# A helical minibinder against a Nostocaceae PEP-CTERM protein

An arginine projects from a strand of the target, a PEP-CTERM sorting domain-containing protein from Nostocaceae, offering both a charged tip for salt bridges and a long flank for packing. Around it lie hydrophobic strand residues and largely polar loops. The variants below are ranked by how a 72-residue minibinder meets this surface. All structures and outcomes are computed, and none has been checked by experiment.

Target sequence: MKLSFVLATAISSFFVSLTTGFSFSGQAQALTFSGISSATWGNPTPGISDTNPIYTGVGSNTFTWGKANLPPGLPNKLTSNGTSFSADINSVFQIADLTYFNGKIRTDSGVGFVPLNLNVSFNPSMGTSQVFDFNLRLVNTLNDPKDPEKSADLVFLDTNLSNRSFTFGSNKYTLELIGFNLDGRQISIKALEEATTTTAIYAKIKTIPEPASVLGLSLLGIYLISRKNPWKINTGNRE

Starting binder: MNKEKLYDILEKILLYDHNAPEAAEEAFIVVARAKDKTLREIAEEIAEVMRENGLDEAADDLLKKFDEAEAQ

Backbone model:
């Protein structure tokens, strides 16, 4: 591999054409989750080169990091807005957006990781809202005015740390972040220096299979109906 | 060793020591997408790709830094 193979960077927003429906064997499309999400940023963690980190916006939907090199320069910024959604099980849906501004910052003033917390109020209701936290990797490149592409900063979504579980009824589900496009092949966004990029954040809700437990509950339900309702089997005869 | 430390090691080696942002981006994608692999398996996969592209010293440094981080 030449290591030069790079995913196409999201420019400003994806207008995603649904190219194919995904079908999962044995999966019913009967359950739909709808709801409203909101986004807040969690406490960042400095990376190995971030000896003097500067950041703002923990607990808000707008996070900034880095010390701007020269006035009127601006720090790096991430803004995430939640959305209203309707999601069939195993179908990809937009759960939020992400706007990234790549500022000119001192090399040692960034942070390496920041959690994105999605607060989700589901319908059907689960009582209180659910909070899902996901980790973003923030990569600050060296500033080189002769090579703008090498000066582009990157934001990565770590999809393998993004699985979150919740319970509804007797079943468990996961909320998984897919990436910045519908098929999940884009898990990074790039912005040239002093540029802004906006993208959708896509997610999927999946069931966690419990075949033995579900089969047991089904058989128990049939058994209990039979035991509790011998009169129902007999009631038609007893008039 | 954790996934955040692996990202940091890769950033240091590829982005700062070698000034290879395209290679760094590819390595981060490998880490972010890996399924059912240990962090050592991921690091060894990346080191093999580095060697295939003539970055033998970077591959050695990656595995050395990985071992040092695990010894913590």
């Amino acid at each position: 591999m030449k290591l030069s193979f790079v995913l196409a960077t999201a420019i400003s927003s994806f207008f995603v054409s649904l190219t194919t429906g995904f079908s999962f064997s044995g999966q019913a499309q009967a359950l739909t989750f709808s709801g409203i999400s909101s986004a807040t940023w969690g406490n960042p963690t400095p990376g190995i080169s971030d000896t003097n980190p500067i950041y703002t916006g923990v607990g808000s939907n707008t996070f900034t990091w880095g010390k701007a090199n020269l006035p009127p320069g601006l720090p790096n910024k991430l803004t995430s807005n939640g959305t209203s959604f309707s999601a069939d099980i195993n179908s990809v849906f937009q759960i939020a957006d992400l706007t990234y501004f790549n500022g000119k910052i001192r090399t040692d003033s960034g942070v390496g990781f920041v959690p994105l917390n999605l607060n989700v109020s589901f319908n059907p209701s689960m009582g209180t809202s659910q909070v899902f936290d996901f980790n973003l990797r923030l990569v600050n490149t060296l500033n080189d005015p002769k090579d703008p592409e090498k000066s582009a900063d990157l934001v990565f979504l770590d999809t393998n740390l993004s699985n979150r579980s919740f319970t509804f009824g007797s079943n468990k589900y996961t909320l998984e972040l897919i990436g910045f496009n519908l098929d999940g092949r884009q898990i990074s966004i790039k912005a040239l220096e002093e540029a802004t990029t906006t993208t959708a954040i896509y997610a999927k809700i999946k069931t966690i299979p419990e075949p033995a437990s579900v089969l047991g509950l089904s058989l128990l339900g049939i058994y209990l109906i039979s035991r509790k309702n011998p009169w129902k089997i007999n009631t038609g005869n007893r008039e | 060793m954790n996934k955040e430390k692996l990202y940091d090691i890769l950033e240091k080696i590829l982005l700062y020591d070698h000034n290879a942002p395209e290679a760094a981006e590819e390595a981060f994608i490998v880490v972010a997408r890996a399924k059912d692999k240990t962090l050592r398996e991921i690091a060894e996969e990346i080191a093999e790709v580095m060697r295939e592209n003539g970055l033998d010293e970077a591959a050695d440094d990656l595995l050395k830094k990985f071992d040092e981080a695990e010894a913590q």

The arginine is target R137, which pairs with D8 and E11 of binder helix 1 and packs against binder Y7. Helix 2 lies across target V139, L154 and F156. The starting binder serves as the current lead until a variant outranks it.

## 1. L15->D

Binder L15, in helix 1, only grazes target V139, N140 and L142. With L15->D, predicted affinity for the target worsens. The variant has no reliable placement, so its contacts are unknown. A carboxylate may be costly beside the two hydrophobic side chains, and aspartate also suits a helix less well than leucine.

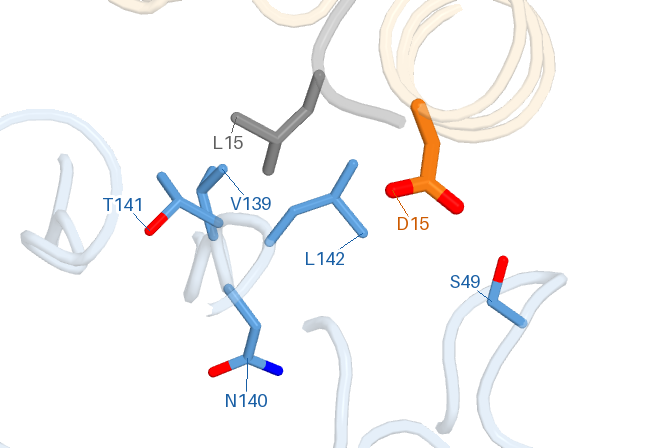
L15->D beside target V139, N140 and L142, with the old side chain gray, the new one orange and target residues blue. These views use one predicted model apiece and draw its polar contacts as dashes; the text follows the consensus of the predictions, so the two can differ.

## 2. E22->D

Binder E22, in helix 2, has no lasting contact with the target. The E22->D form is predicted to perform on a par with the current lead. Aspartate finds no steady partner either, and keeping the charge probably makes the shortening easy to tolerate.

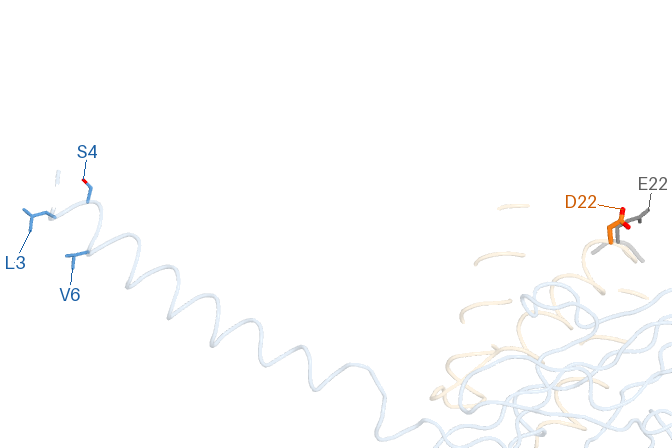
E22->D with target L3, S4 and V6.

## 3. E4->Y

Binder E4, early in helix 1, rests against target F113. The computed binding call for E4->Y is no change. Tyrosine keeps that packing and hydrogen-bonds to target N135, while the binder shifts and brings I29 against target I187. The added contacts yield no net advantage, and the edit is not retained.

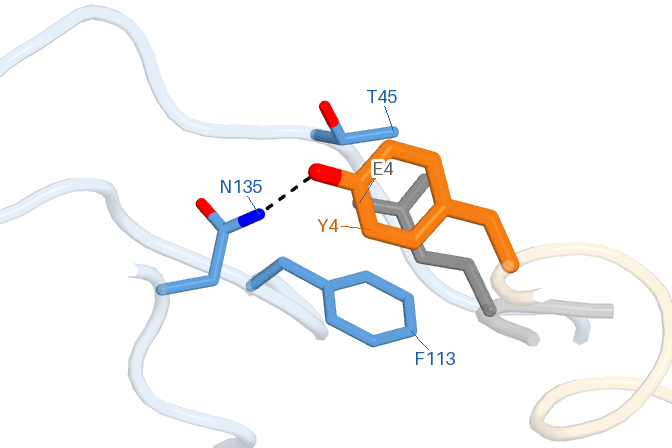
E4->Y with target T45, F113 and N135.

## 4. K3->N

Binder K3, in helix 1, forms a salt bridge with target D158 and packs against it and L161. In the prediction, K3->N leaves the stability of the complex about unchanged. Asparagine only brushes target D158 and N160. As the binder moves, its E25 hydrogen-bonds to target S188 and its I29 meets target I187, which may offset the lost ion pair.

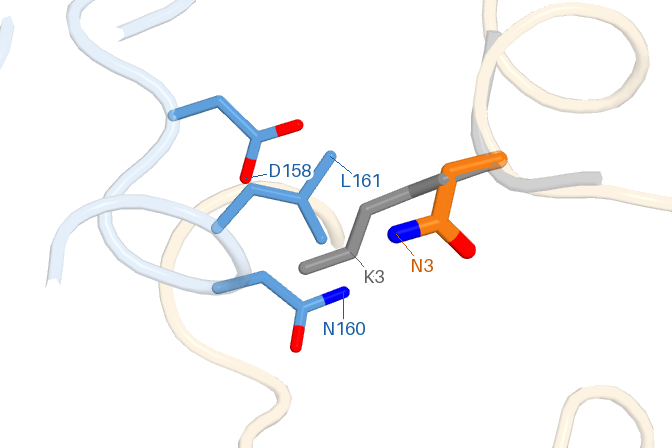
K3->N with target D158, N160 and L161.

## 5. E4->M

Methionine now replaces binder E4, the helix 1 neighbor of target F113. Predicted affinity falls, and the model settles on no dependable arrangement. Since tyrosine is tolerated, loss of charge alone is an unlikely cause. The position may prefer a side chain with a good hydrogen-bonding tip.

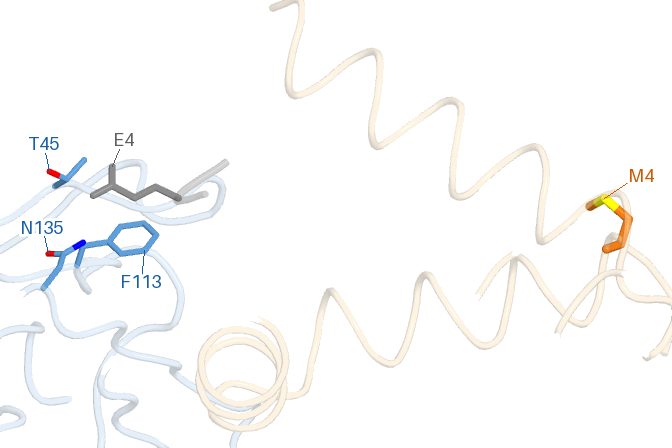
E4->M laid onto the earlier design's pose, with target T45, F113 and N135.

## 6. A32->D

Binder A32, near the end of helix 2, hydrogen-bonds through its backbone to target T159. The A32->D form is predicted to perform worse than the current lead, and it cannot be placed with confidence. Where the backbone comes this close, there is probably little room for a larger side chain, and nearby target D158 could repel an acid.

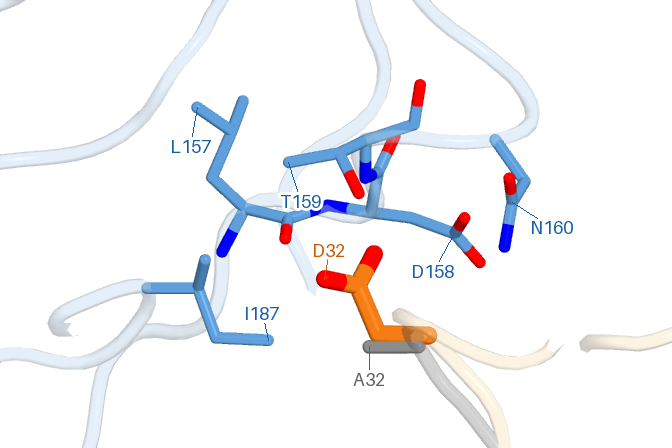
A32->D laid onto the earlier design's pose, with target D158, T159 and I187.

## 7. A34->Y

Binder A34, in the loop after helix 2, makes a backbone hydrogen bond to target N160. The modelled binding call for A34->Y is no change. Tyrosine merely skims N160, and the binder repositions. Its E25 trades packing on target L154 for a hydrogen bond to S188, and its R33 lets go of target R185. Binder I29 and A32 gain packing on target I187 and D158, respectively, so gains and losses appear to cancel.

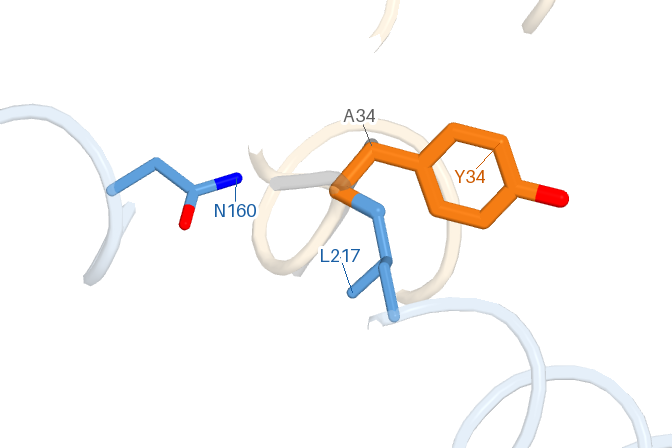
A34->Y with target N160 and L217, the old binder laid onto the new pose.

## 8. V49->Y

Binder V49 sits in helix 3 without a steady target partner. The expected outcome of V49->Y is a complex about as stable as before. Tyrosine also stays out of the interface, although binder I29 picks up target I187. The starting binder remains the current lead.

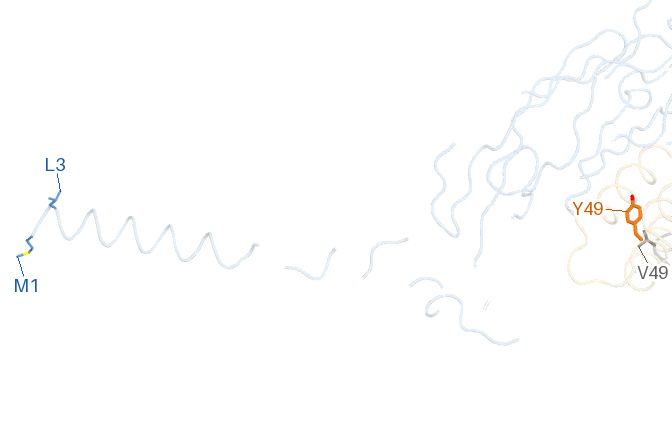
V49->Y with target M1 and L3.

## 9. I29->S

Binder I29, in helix 2, leans on target F156. With I29->S, predicted affinity improves greatly, and the edit is carried forward. Serine makes only glancing contact with target F156 and I187, the binder shifts, and its R33 stops packing against target R185. These contacts do not explain the gain. One possibility is that removing a branched side chain lets the helix seat more comfortably.

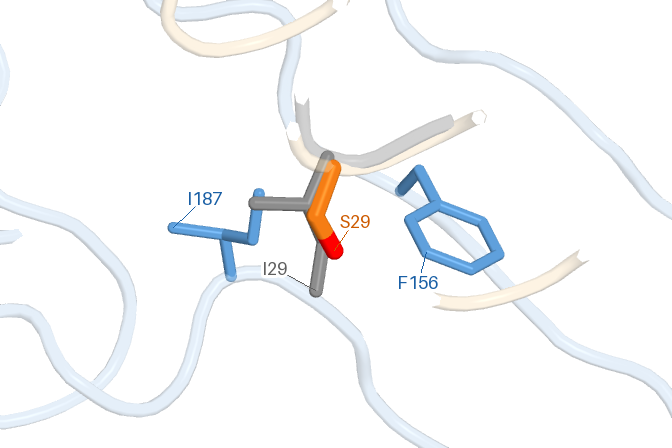
I29->S with target F156 and I187, the old binder laid onto the new pose.

## 10. A24->I

Binder A24, in helix 2, makes no consistent target contact. The A24->I form is predicted to perform far better than the current lead and takes its place. Isoleucine reaches target F156. In the adjusted pose, binder Y7 packs against target D158, E11 against I48, and F28 against R137. The larger hydrophobic side chain probably fills space beside the aromatic ring that alanine leaves empty.

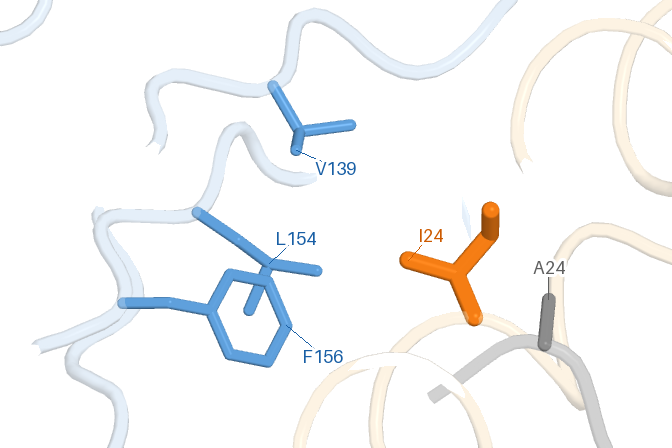
A24->I with target V139, L154 and F156.

## 11. I46->V

Binder I46 lies in helix 3, away from the target. The computed binding call for I46->V is a gain, and the edit joins I29->S and A24->I in the current lead. Valine does not touch the target either, but binder E22 now forms a salt bridge with target K150. The effect is presumably indirect, perhaps through altered packing among the binder's helices.

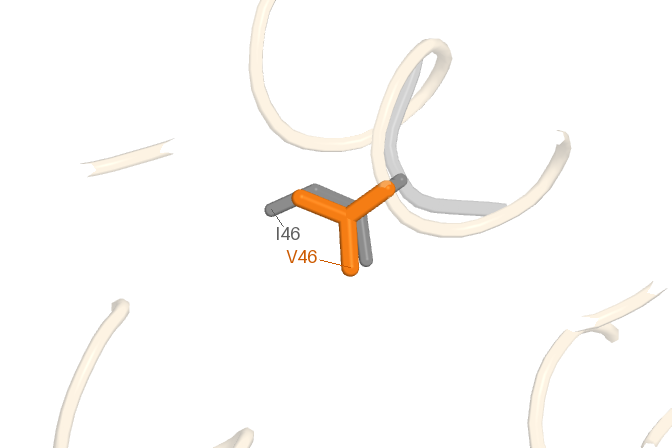
I46->V, with no target residue near enough to be drawn.

## 12. E4->Q

In the current lead, binder E4 packs against target F113 and hydrogen-bonds to N135. E4->Q leaves the modelled complex about as stable and is not adopted. Glutamine stays on F113 and hydrogen-bonds to target T45 instead. This fits the inference that a polar tip matters more here than a charge.

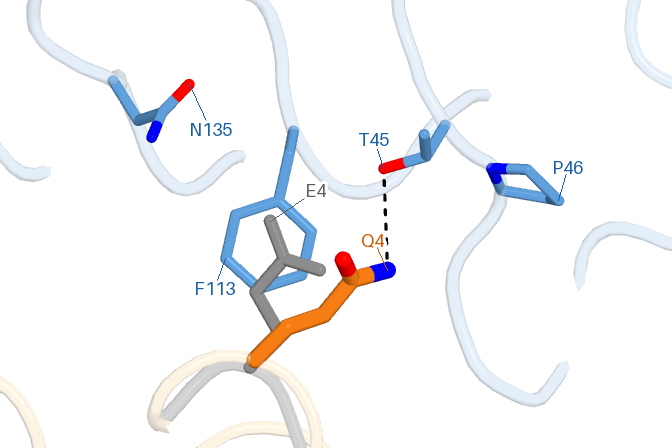
E4->Q with target T45, F113 and N135.

## 13. R33->K

Binder R33, at the end of helix 2, hydrogen-bonds to the backbone of target G184 and R185 and lies against R185 and I187. With R33->K, predicted affinity is maintained, and the current lead keeps arginine. Lysine preserves the packing and the bond to R185, suggesting that the bond to G184 is dispensable.

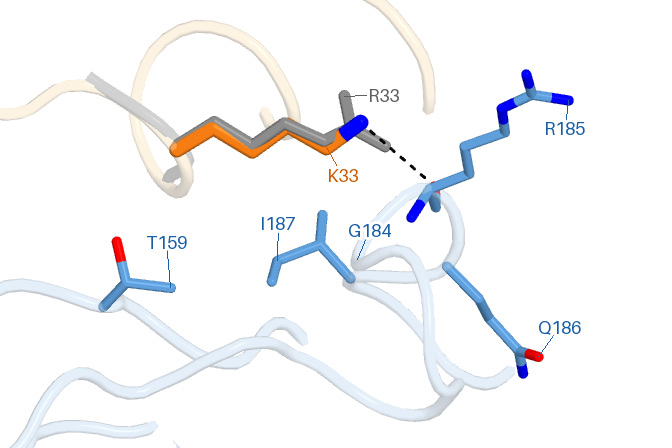
R33->K with target G184, R185 and I187.

## 14. E25->Y

Binder E25, midway along helix 2, packs against target L154, hydrogen-bonds to S188 and forms a salt bridge with K190. The E25->Y form is predicted to perform far worse than the current lead. Tyrosine only rests on S188, and binder P21 and E22 both lose their contacts with target K150. A neutral ring apparently cannot replace a carboxylate that serves both a lysine and a serine hydroxyl.

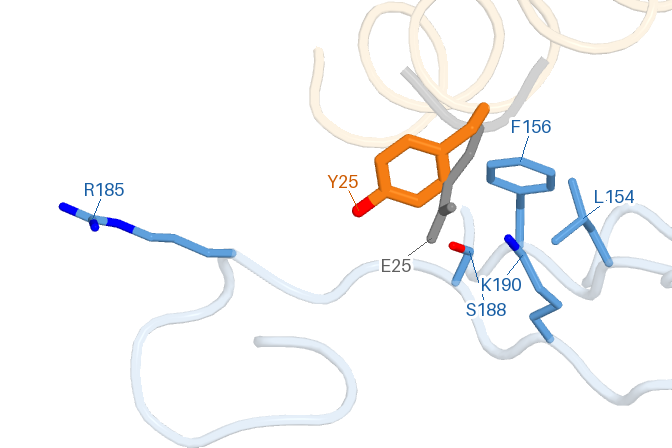
E25->Y with target L154, S188 and K190.

## 15. E11->Y

Binder E11, in helix 1, pairs with target R137 and touches I48. The predicted binding call for E11->Y is no change, so glutamate stays. Tyrosine packs against target I48 and V139 and hydrogen-bonds to the backbone of N140. Elsewhere, binder P21 parts from target K150, and binder I24 from target L154. The ring's new contacts plausibly make up for these losses and the missing salt bridge.

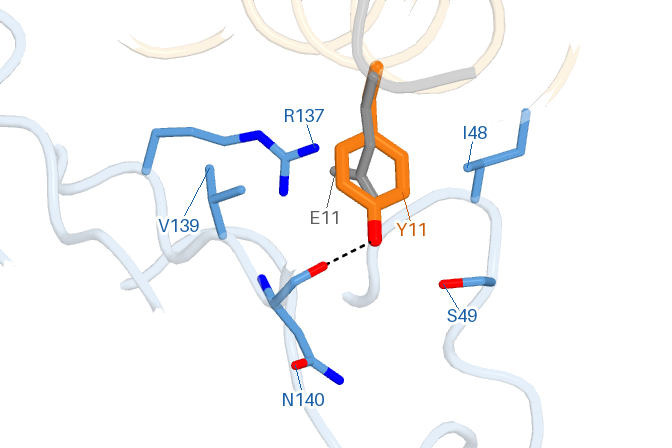
E11->Y with target I48, R137, V139 and N140.

## 16. A32->H

In the current lead, binder A32 packs against target I187 and holds T159 through backbone hydrogen bonding, including a direct link between the main chains. A32->H is predicted to destabilize the complex severely. Histidine touches both residues, but the hydrogen bonds disappear and the binder shifts, placing its R33 near the like charge of target R185. Binder K3 loses target D158, and binder E4 loses target F113. As with aspartate, added bulk probably prevents a close backbone approach.

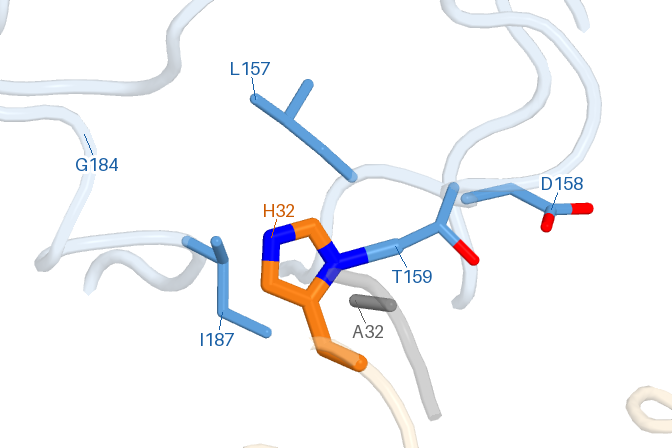
A32->H with target D158, T159 and I187.

## 17. E25->A

Alanine replaces binder E25, the helix 2 partner of target L154, S188 and K190. Predicted affinity drops sharply, and no trustworthy bound arrangement emerges. Both a small and a large neutral replacement fare badly, which points to the carboxylate as the likely requirement.

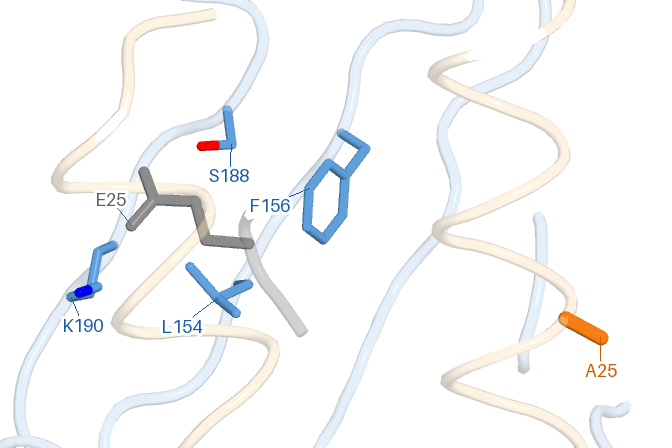
E25->A laid onto the earlier design's pose, with target L154, S188 and K190.

## What the target wants from a binder

The best design of the series carries A24->I + I29->S + I46->V. It ranks far above the start in predicted binding, and its interface is modelled with confidence.

Final binder: MNKEKLYDILEKILLYDHNAPEAIEEAFSVVARAKDKTLREIAEEVAEVMRENGLDEAADDLLKKFDEAEAQ

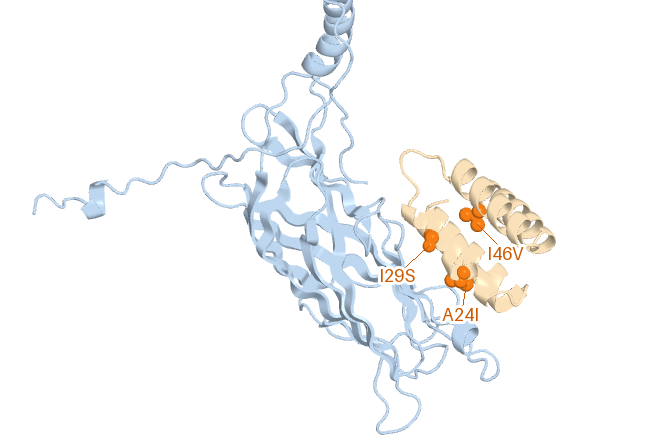
The final complex, with the target pale blue, the binder pale orange and side chains that differ from the start as orange spheres.

The predictions are most sensitive to binder helix 2. They favor isoleucine at 24 against target L154 and F156, glutamate at 25 for S188 and K190, serine over isoleucine at 29, and alanine at 32, where the backbone meets target T159. Arginine or lysine serves at 33. Binder F28 covers target R137, V139 and F156, although no variant tests it.

In helix 1, binder Y7 and D8, also untested, engage target R137. The salt bridges from binder positions 3 and 11 can each be exchanged for other contacts, and position 4 accepts several hydrogen-bonding side chains. Away from the interface, valine is favored over isoleucine at 46.

The predictions argue against aspartate at binder position 15, methionine at 4, larger side chains at 32 and removal of the acid at 25.